# Lecture Notes: Reading a Helical Minibinder Against a DUF2059 Domain

## The starting design and how it sits

The target is a DUF2059 domain-containing protein from Aquimarina; the sequence used here may be one domain of it. The binder is a minibinder of 67 residues. Every structure and every outcome in these notes is computed, and nothing has been measured.

Target sequence: MKNRFIGLVLFFIISLQSIAQQPTLTESVTQYLNINGTTEQYEHAVSSLLVMLKQQYASKNVPDTVWDELSQHKPTAINQIKAMLVSAYRSHFDQVEINDMIDFYKTPTGQQMIKDQTKLTQEDRDKMSFFYNSPTGKKILDESDALNKSVSEISENWSRGLYKSMTALLAEKGYVL

Starting binder sequence: NKIEKILFQRRNRYVIIILYLFIPIVEHSNNDEVIDKLMKKIEDAMKKGYSPEEIVKIMYEFVKELQ

Computed backbone of the complex, before any changes:
Amino acid sequence: MKNRFIGLVLFFIISLQSIAQQPTLTESVTQYLNINGTTEQYEHAVSSLLVMLKQQYASKNVPDTVWDELSQHKPTAINQIKAMLVSAYRSHFDQVEINDMIDFYKTPTGQQMIKDQTKLTQEDRDKMSFFYNSPTGKKILDESDALNKSVSEISENWSRGLYKSMTALLAEKGYVL
Amino acid sequence: NKIEKILFQRRNRYVIIILYLFIPIVEHSNNDEVIDKLMKKIEDAMKKGYSPEEIVKIMYEFVKELQ
Repeated sequence: MKNRFIGLVLFFIISLQSIAQQPTLTESVTQYLNINGTTEQYEHAVSSLLVMLKQQYASKNVPDTVWDELSQHKPTAINQIKAMLVSAYRSHFDQVEINDMIDFYKTPTGQQMIKDQTKLTQEDRDKMSFFYNSPTGKKILDESDALNKSVSEISENWSRGLYKSMTALLAEKGYVL
Repeated sequence: NKIEKILFQRRNRYVIIILYLFIPIVEHSNNDEVIDKLMKKIEDAMKKGYSPEEIVKIMYEFVKELQ
């Protein structure tokens, strides 16, 4: 009787651990944005905005400590755009498709596309062709125009909001254009 | 051809993201001719195969000149 309970408890615990190890679609899309270089691109973009704002405010003699304070808002801005992009991707792709996309970008070919396209070999291009002719790859191409439109609209709205937030913070400190 | 389109879009994605952040800055200039000139200059640089870093530098210099 005790050994049968131990077997049932271990089975239940193993089953719970298996369920807990499966990522949600939201978690998988977030991982995809990280592995495909998208998160890093937006991080660099926010840093570029701060450089451009510093140039725009050059005549206002804004102290460097104020710019350092503005830069502390970068993680919040990145989390905001990532959440919006996750919502867009979830409307276009299912879990299996996102898993396939993650698996491709984890390959040396996928990473080389992110790092330096001038070093892509013919073997890399053949692997890209194989992926983009798969069912998931064809889905990416079929959804591309609609997804790109959504991402563009999201990015524009986010960038306007971010600019407004940054200029409001500067105004709170007495710096206005 | 399909592969080259994918590679082109990937190469310039960073520039497009930056451009959206740049638009509100330029719109504060209240000068549509300046905005159109910049957009054309960026578009031409992309077509000529300028690196993303080179194109972003063009944007930085443009903001500097708006002063």

The binder's helix 1 does most of the work in the starting model. Near its beginning, the binder's I3, I6 and L7 meet a largely nonpolar part of the target that includes M113, L120, M128, Y132 and L141, while E4 forms a salt bridge with the target's R125. In the middle, Y14, I17, I18 and L21 run along the target helix that carries Q41, Y42, H44, A45 and L49. Further on, F22 and I25 reach the target's M52, P24 rests against R160 and Y163, and E27 forms a salt bridge with R160. Helix 3 adds a smaller contact: Y60 hydrogen-bonds to S48 and also touches V51 and M52, and V63 touches M52.

Each mutant below is compared with the parent sequence, meaning the best design so far. Before reading past a heading, look at the substitution and guess how it fares.

## L21->F

The L21->F mutant is level with the parent sequence by the score, so the parent stays. L21 is on helix 1 of the binder, where it contacts the target's A45, L49, W158 and S159. Phenylalanine keeps all four contacts and adds L162. The target surface here is mostly nonpolar, and both side chains are nonpolar too, which probably explains why the exchange is tolerated. The extra contact brings no predicted advantage, and the neighboring F22 loses its contact with M52.

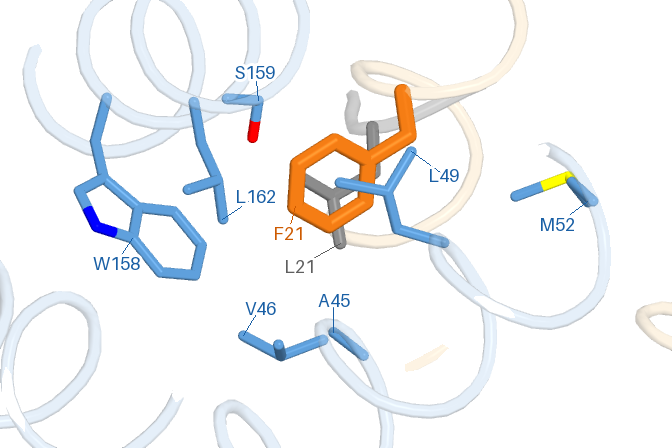
Close-up of L21->F, with the old side chain in gray, the new one in orange and the target's A45, V46, L49, M52, W158, S159 and L162 in blue. Here and below, any dashes link polar atoms that lie close in one sampled model; only those that persist from model to model count as bonds in the text.

## I25->Y

With tyrosine at position 25, the mutant is expected to be a weaker binder than the parent sequence, which is retained. I25 lies on helix 1 of the binder and packs against the target's L49, M52, Q56 and Y163. Tyrosine holds on to M52 and Q56 but gives up L49 and Y163. A likely reason is that the larger, partly polar ring suits this mainly nonpolar site less well than isoleucine does.

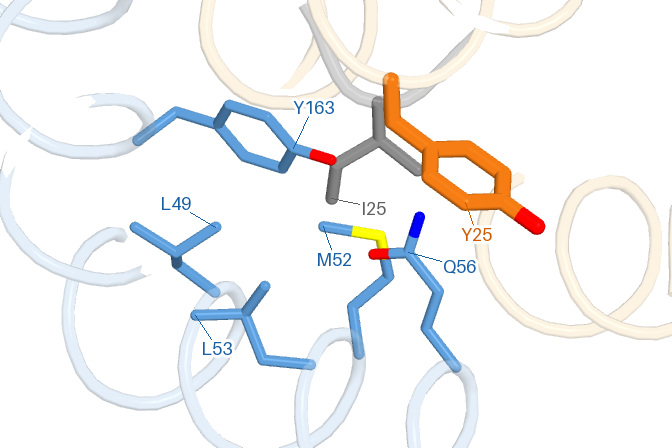
Close-up of I25->Y, showing the target's L49, M52, L53, Q56 and Y163.

## F22->M

By the score, the F22->M mutant is far superior, and it becomes the new parent sequence. The binder's residue 22, on helix 1, touches the target's M52 before the substitution and touches the same residue after it. Methionine is nonpolar like phenylalanine but has a flexible chain in place of a ring, so it may simply suit the target's methionine better.

The local contact list does not account for so large a gain. Other changes appear elsewhere on helix 1: R13 now hydrogen-bonds to the target's T38, I17 reaches Q41, and I18 reaches S48. These may contribute, but the model cannot say how much.

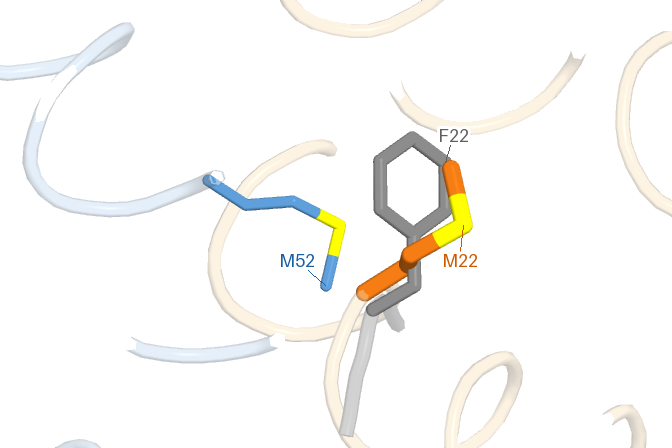
Close-up of F22->M, showing the target's M52.

## Y14->L

This mutant, which already carries M22, is superior to its parent by the score and takes over as the parent sequence. Y14 is on helix 1 of the binder, and in the current parent it contacts only the target's Q41. Leucine keeps Q41 and adds H44 and A45. A plausible reading is that a compact nonpolar side chain fits better beside the small A45 than a bulky aromatic one with a polar hydroxyl.

Two contacts also appear elsewhere: I18 reaches the target's M52, and Y20 gains a hydrogen bond to S152. The improvement therefore need not come from residue 14's own contacts alone.

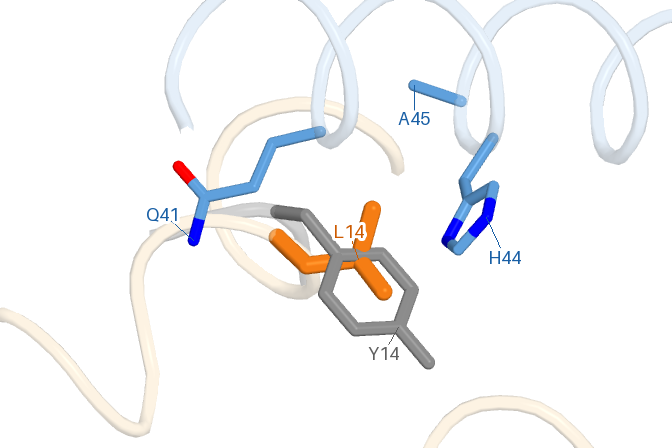
Close-up of Y14->L, showing the target's Q41, H44 and A45.

## Y60->E

Replacing Y60 with glutamate leaves the score about where it was, and the parent sequence is kept. Y60 is on helix 3 of the binder. It hydrogen-bonds to the target's S48, packs against S48, V51 and M52, and makes a hydrogen bond to Q55 through its own backbone. Glutamate preserves the S48 hydrogen bond and all three packing contacts, while the backbone link to Q55 disappears. The retained polar contact with S48 probably helps glutamate hold its own, although it gives up an aromatic ring.

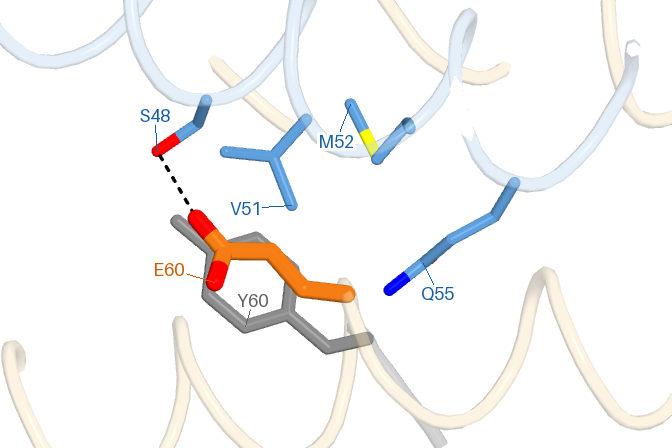
Close-up of Y60->E, showing the target's S48, V51, M52 and Q55.

## P24->F

The P24->F mutant is far inferior by the score, so the parent sequence stands. P24, on helix 1 of the binder, packs against the target's R160 and Y163. Phenylalanine keeps both and adds S159, so the contacts at this position do not explain the fall.

Changes at a distance offer a hint, not a proof. The binder's I3 loses M128 and S129, and L7 loses L120, which suggests that the start of helix 1 sits less well on the target. A new salt bridge between the binder's K5 and the target's D145 does not make up for it.

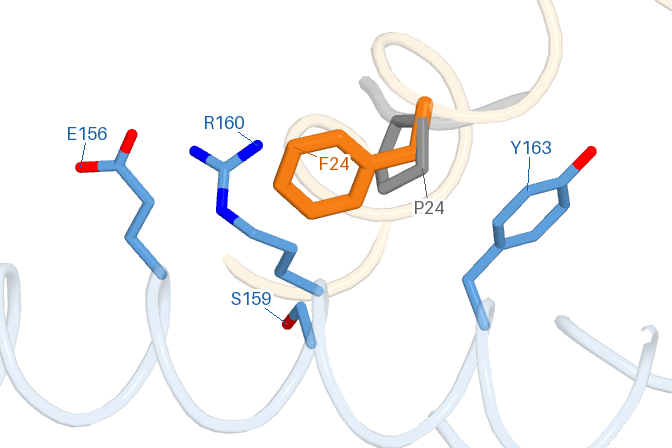
Close-up of P24->F, showing the target's E156, S159, R160 and Y163.

## R11->Y

Tyrosine at position 11 gives a mutant that is expected to be a much weaker binder, and the parent sequence remains in place. R11 is on helix 1 of the binder, yet it has only a marginal contact with the target's Q117, and tyrosine has no more than that. Elsewhere, I17 loses Q41 and Y20 loses its hydrogen bond to S152. These losses point in the right direction, but the contacts leave the size of the drop unexplained. The lesson is one of caution: a residue at the edge of an interface is not automatically free to change.

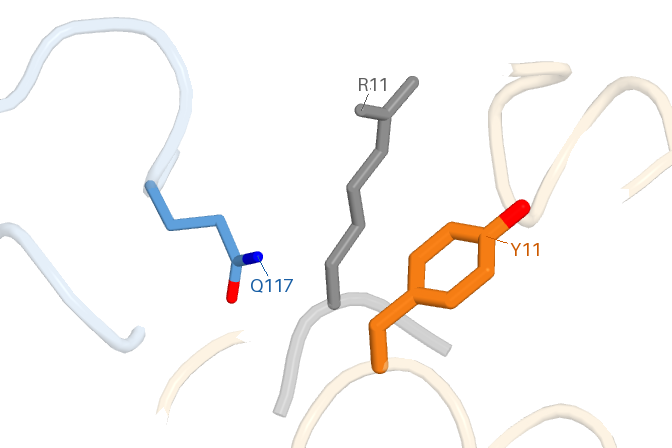
Close-up of R11->Y, showing the target's Q117.

## Y20->R

Here the mutant and the parent sequence come out about even, and the parent is retained. Y20, on helix 1 of the binder, hydrogen-bonds to the target's S152 and packs against S152, S155 and E156. Arginine keeps the hydrogen bond and the contacts with S152 and S155, but not the packing against E156. The target surface here is polar, so it can plausibly accept either side chain. No salt bridge to E156 appears in the model, even though the charges are opposite.

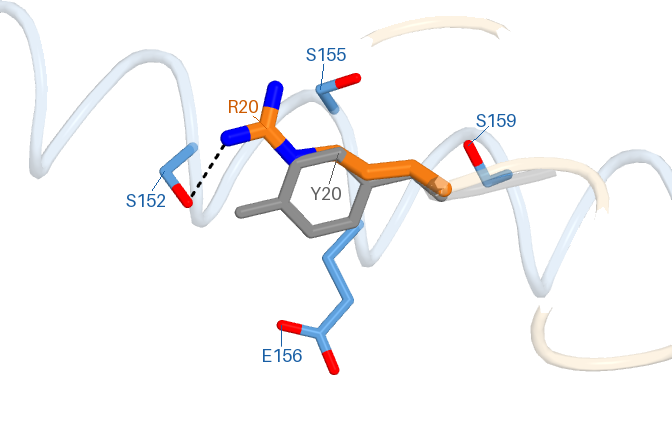
Close-up of Y20->R, showing the target's S152, S155, E156 and S159.

## Y60->L

A second substitution at position 60 is inferior by the score, and the parent sequence is unchanged. Leucine still packs against the target's V51 and M52 and still makes the backbone hydrogen bond to Q55. What it loses is the side-chain hydrogen bond to S48, along with the packing there.

Compare this with Y60->E, which keeps the S48 hydrogen bond, loses the backbone one and holds level. Together the two mutants suggest that a polar partner for S48 matters more here than the backbone link. The inference stays tentative, because the leucine mutant also loses contacts made by R10, I17 and Y20.

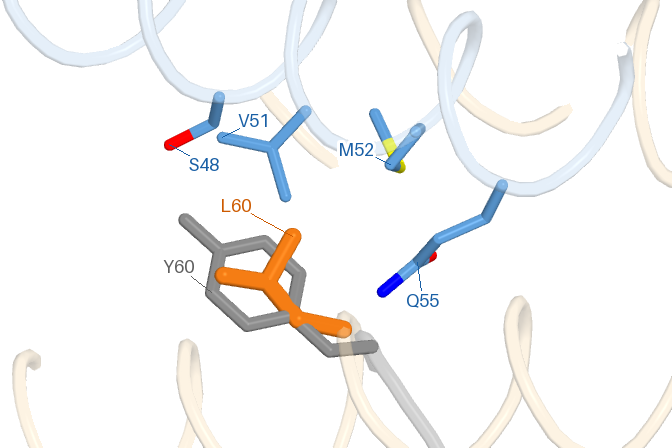
Close-up of Y60->L, showing the target's S48, V51, M52 and Q55.

## E27->L

The E27->L mutant is expected to bind less well than the parent sequence, which is carried on. E27 sits toward the end of helix 1 of the binder and forms a salt bridge with the target's R160. Leucine has no charge to offer and makes no steady contact with the target. Losing this charge pair is the simplest explanation for the decline. New polar contacts made by the binder's K5, Q9 and R10 do not compensate.

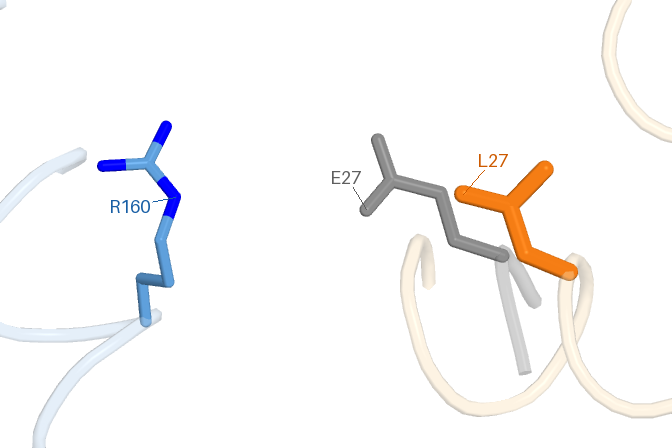
Close-up of E27->L, showing the target's R160.

## V63->M

Methionine at position 63 makes no clear difference to the score, and the parent sequence stays. V63 is on helix 3 of the binder and packs against the target's M52; methionine does the same. One nonpolar side chain replaces another, which probably accounts for the small effect. Methionine is therefore not a general remedy, even where it meets the same M52 that residue 22 touches.

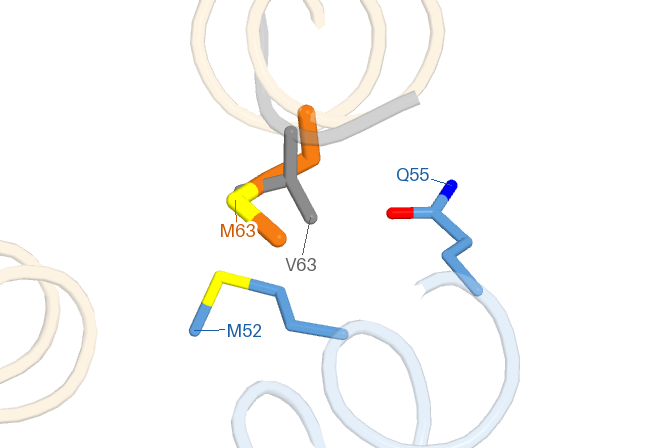
Close-up of V63->M, showing the target's M52 and Q55.

## I6->F

Judged by the score, the I6->F mutant is inferior, and the parent sequence holds. I6, on helix 1 of the binder, packs against the target's Y132. Phenylalanine keeps that contact and adds I140 and L141, so the site itself looks richer. Nearby, however, E4 loses its salt bridge with R125, and I3 loses M128 and S129. The bulkier ring may disturb these neighbors. New salt bridges from K2 to D142 and from K5 to D145 do not restore the balance.

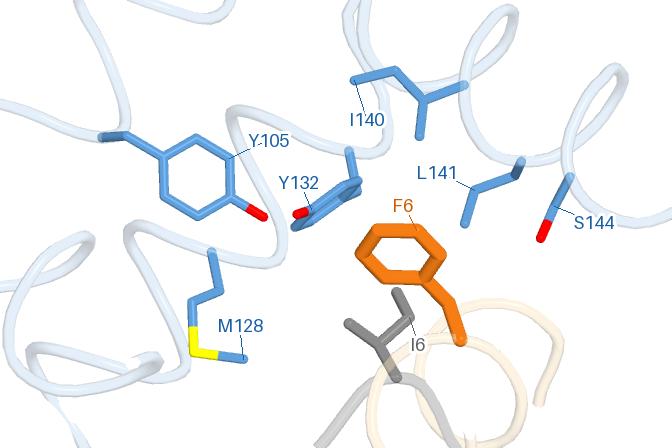
Close-up of I6->F, showing the target's Y105, M128, Y132, I140, L141 and S144.

## R13->K

Lysine in place of R13 yields a mutant on a par with the parent sequence, which is kept. R13, on helix 1 of the binder, hydrogen-bonds to the target's T38 and Q41 and packs against Q41. Lysine keeps the T38 hydrogen bond and the packing but loses the hydrogen bond to Q41. Both side chains are long and positively charged, so a similar result is reasonable.

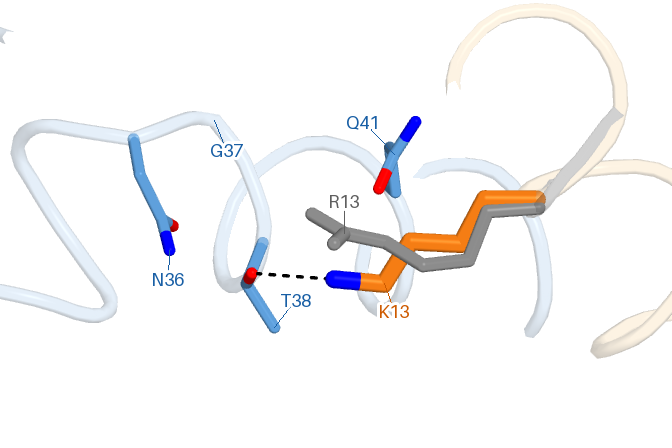
Close-up of R13->K, showing the target's N36, G37, T38 and Q41.

## I18->A

The I18->A mutant is expected to be a far weaker binder, so the parent sequence persists. I18 is on helix 1 of the binder and packs against the target's A45, S48 and M52. Alanine is too small to maintain any steady contact with the target. The lost nonpolar packing is a likely cause, accompanied by lost contacts at L14, Y20 and Y60.

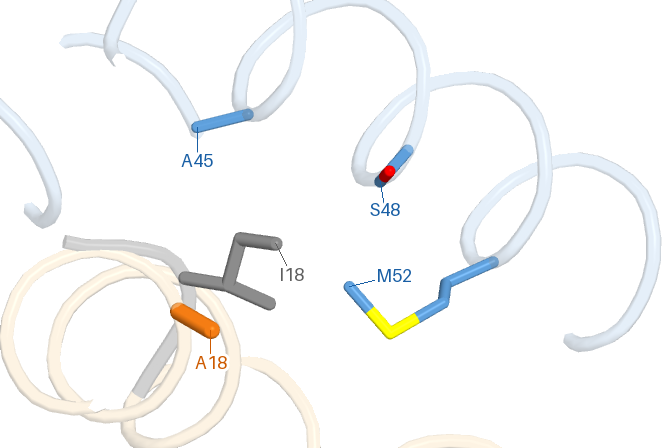
Close-up of I18->A, showing the target's A45, S48 and M52.

## I18->Q

Glutamine at the same position also proves far inferior by the score, and the parent sequence is again retained. Unlike alanine, glutamine has length, but it makes only marginal contacts with the target's H44, A45, S48, L49 and M52. Read together, the two mutants suggest that position 18 needs a side chain that is both sizeable and nonpolar: alanine lacks the size, and glutamine is polar.

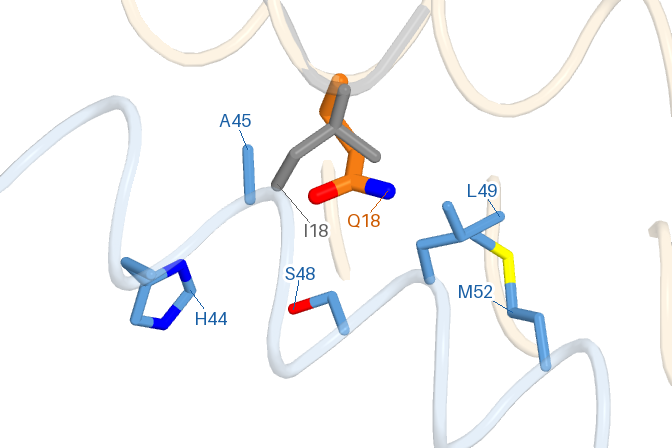
Close-up of I18->Q, showing the target's H44, A45, S48, L49 and M52.

## R10->Y

The R10->Y mutant scores about the same as the parent sequence, and the parent is not replaced. R10, on helix 1 of the binder, uses its side chain to hydrogen-bond to the backbone of the target's N36, and it packs against I114. Tyrosine gives up the hydrogen bond, keeps I114 and adds M113. A polar contact is traded for a nonpolar one, and the two may roughly cancel.

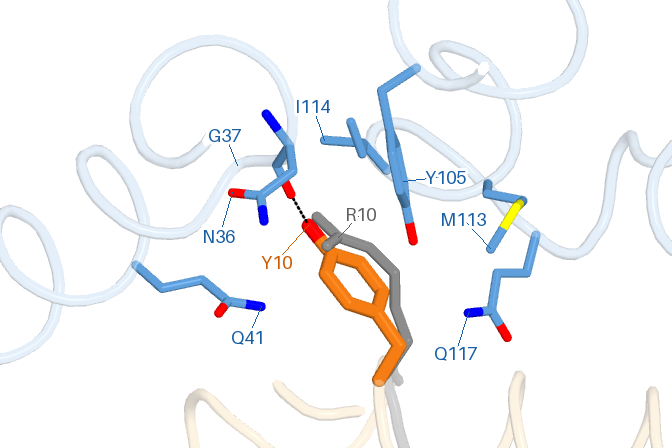
Close-up of R10->Y, showing the target's N36, G37, Q41, Y105, M113, I114 and Q117.

## The final design

The best design overall is the starting sequence with F22->M and Y14->L. By the score it is far superior to the start, and its interface is predicted with confidence.

Final binder sequence: NKIEKILFQRRNRLVIIILYLMIPIVEHSNNDEVIDKLMKKIEDAMKKGYSPEEIVKIMYEFVKELQ

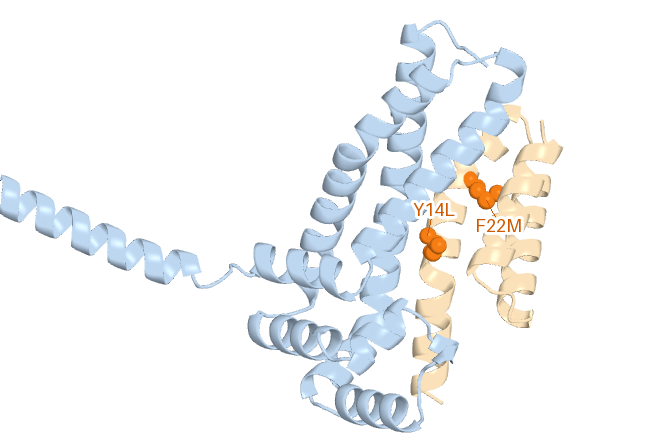
The whole final complex, with the target in pale blue, the binder in pale orange and the side chains that differ from the start shown as orange spheres.

## What this target wants from a binder

The predictions favor a binder whose helix 1 presents a nonpolar stripe framed by well-placed polar and charged residues. At position 18, they favor a sizeable nonpolar side chain against A45, S48 and M52, and both a small and a polar replacement are costly. Leucine suits position 14 beside Q41, H44 and A45, and methionine suits position 22 against M52, though changes elsewhere may share the credit for both. Position 21 accepts leucine or phenylalanine. Isoleucine is preferred to the aromatic alternatives tried at positions 6 and 25.

Among the polar positions, E27 is worth keeping as a partner for R160, and residue 60 should offer S48 a hydrogen bond, which either tyrosine or glutamate can do. Positions 10, 13 and 20 are more forgiving of the single exchanges tried there.

The predictions advise against phenylalanine at position 24 and tyrosine at position 11, although the contacts do not fully explain either result. They also warn against counting contacts as if each were a gain: P24->F and I6->F both add packing where they sit, yet both are predicted to be worse. A new side chain has to suit its own site without costing the rest of the helix its hold on the target.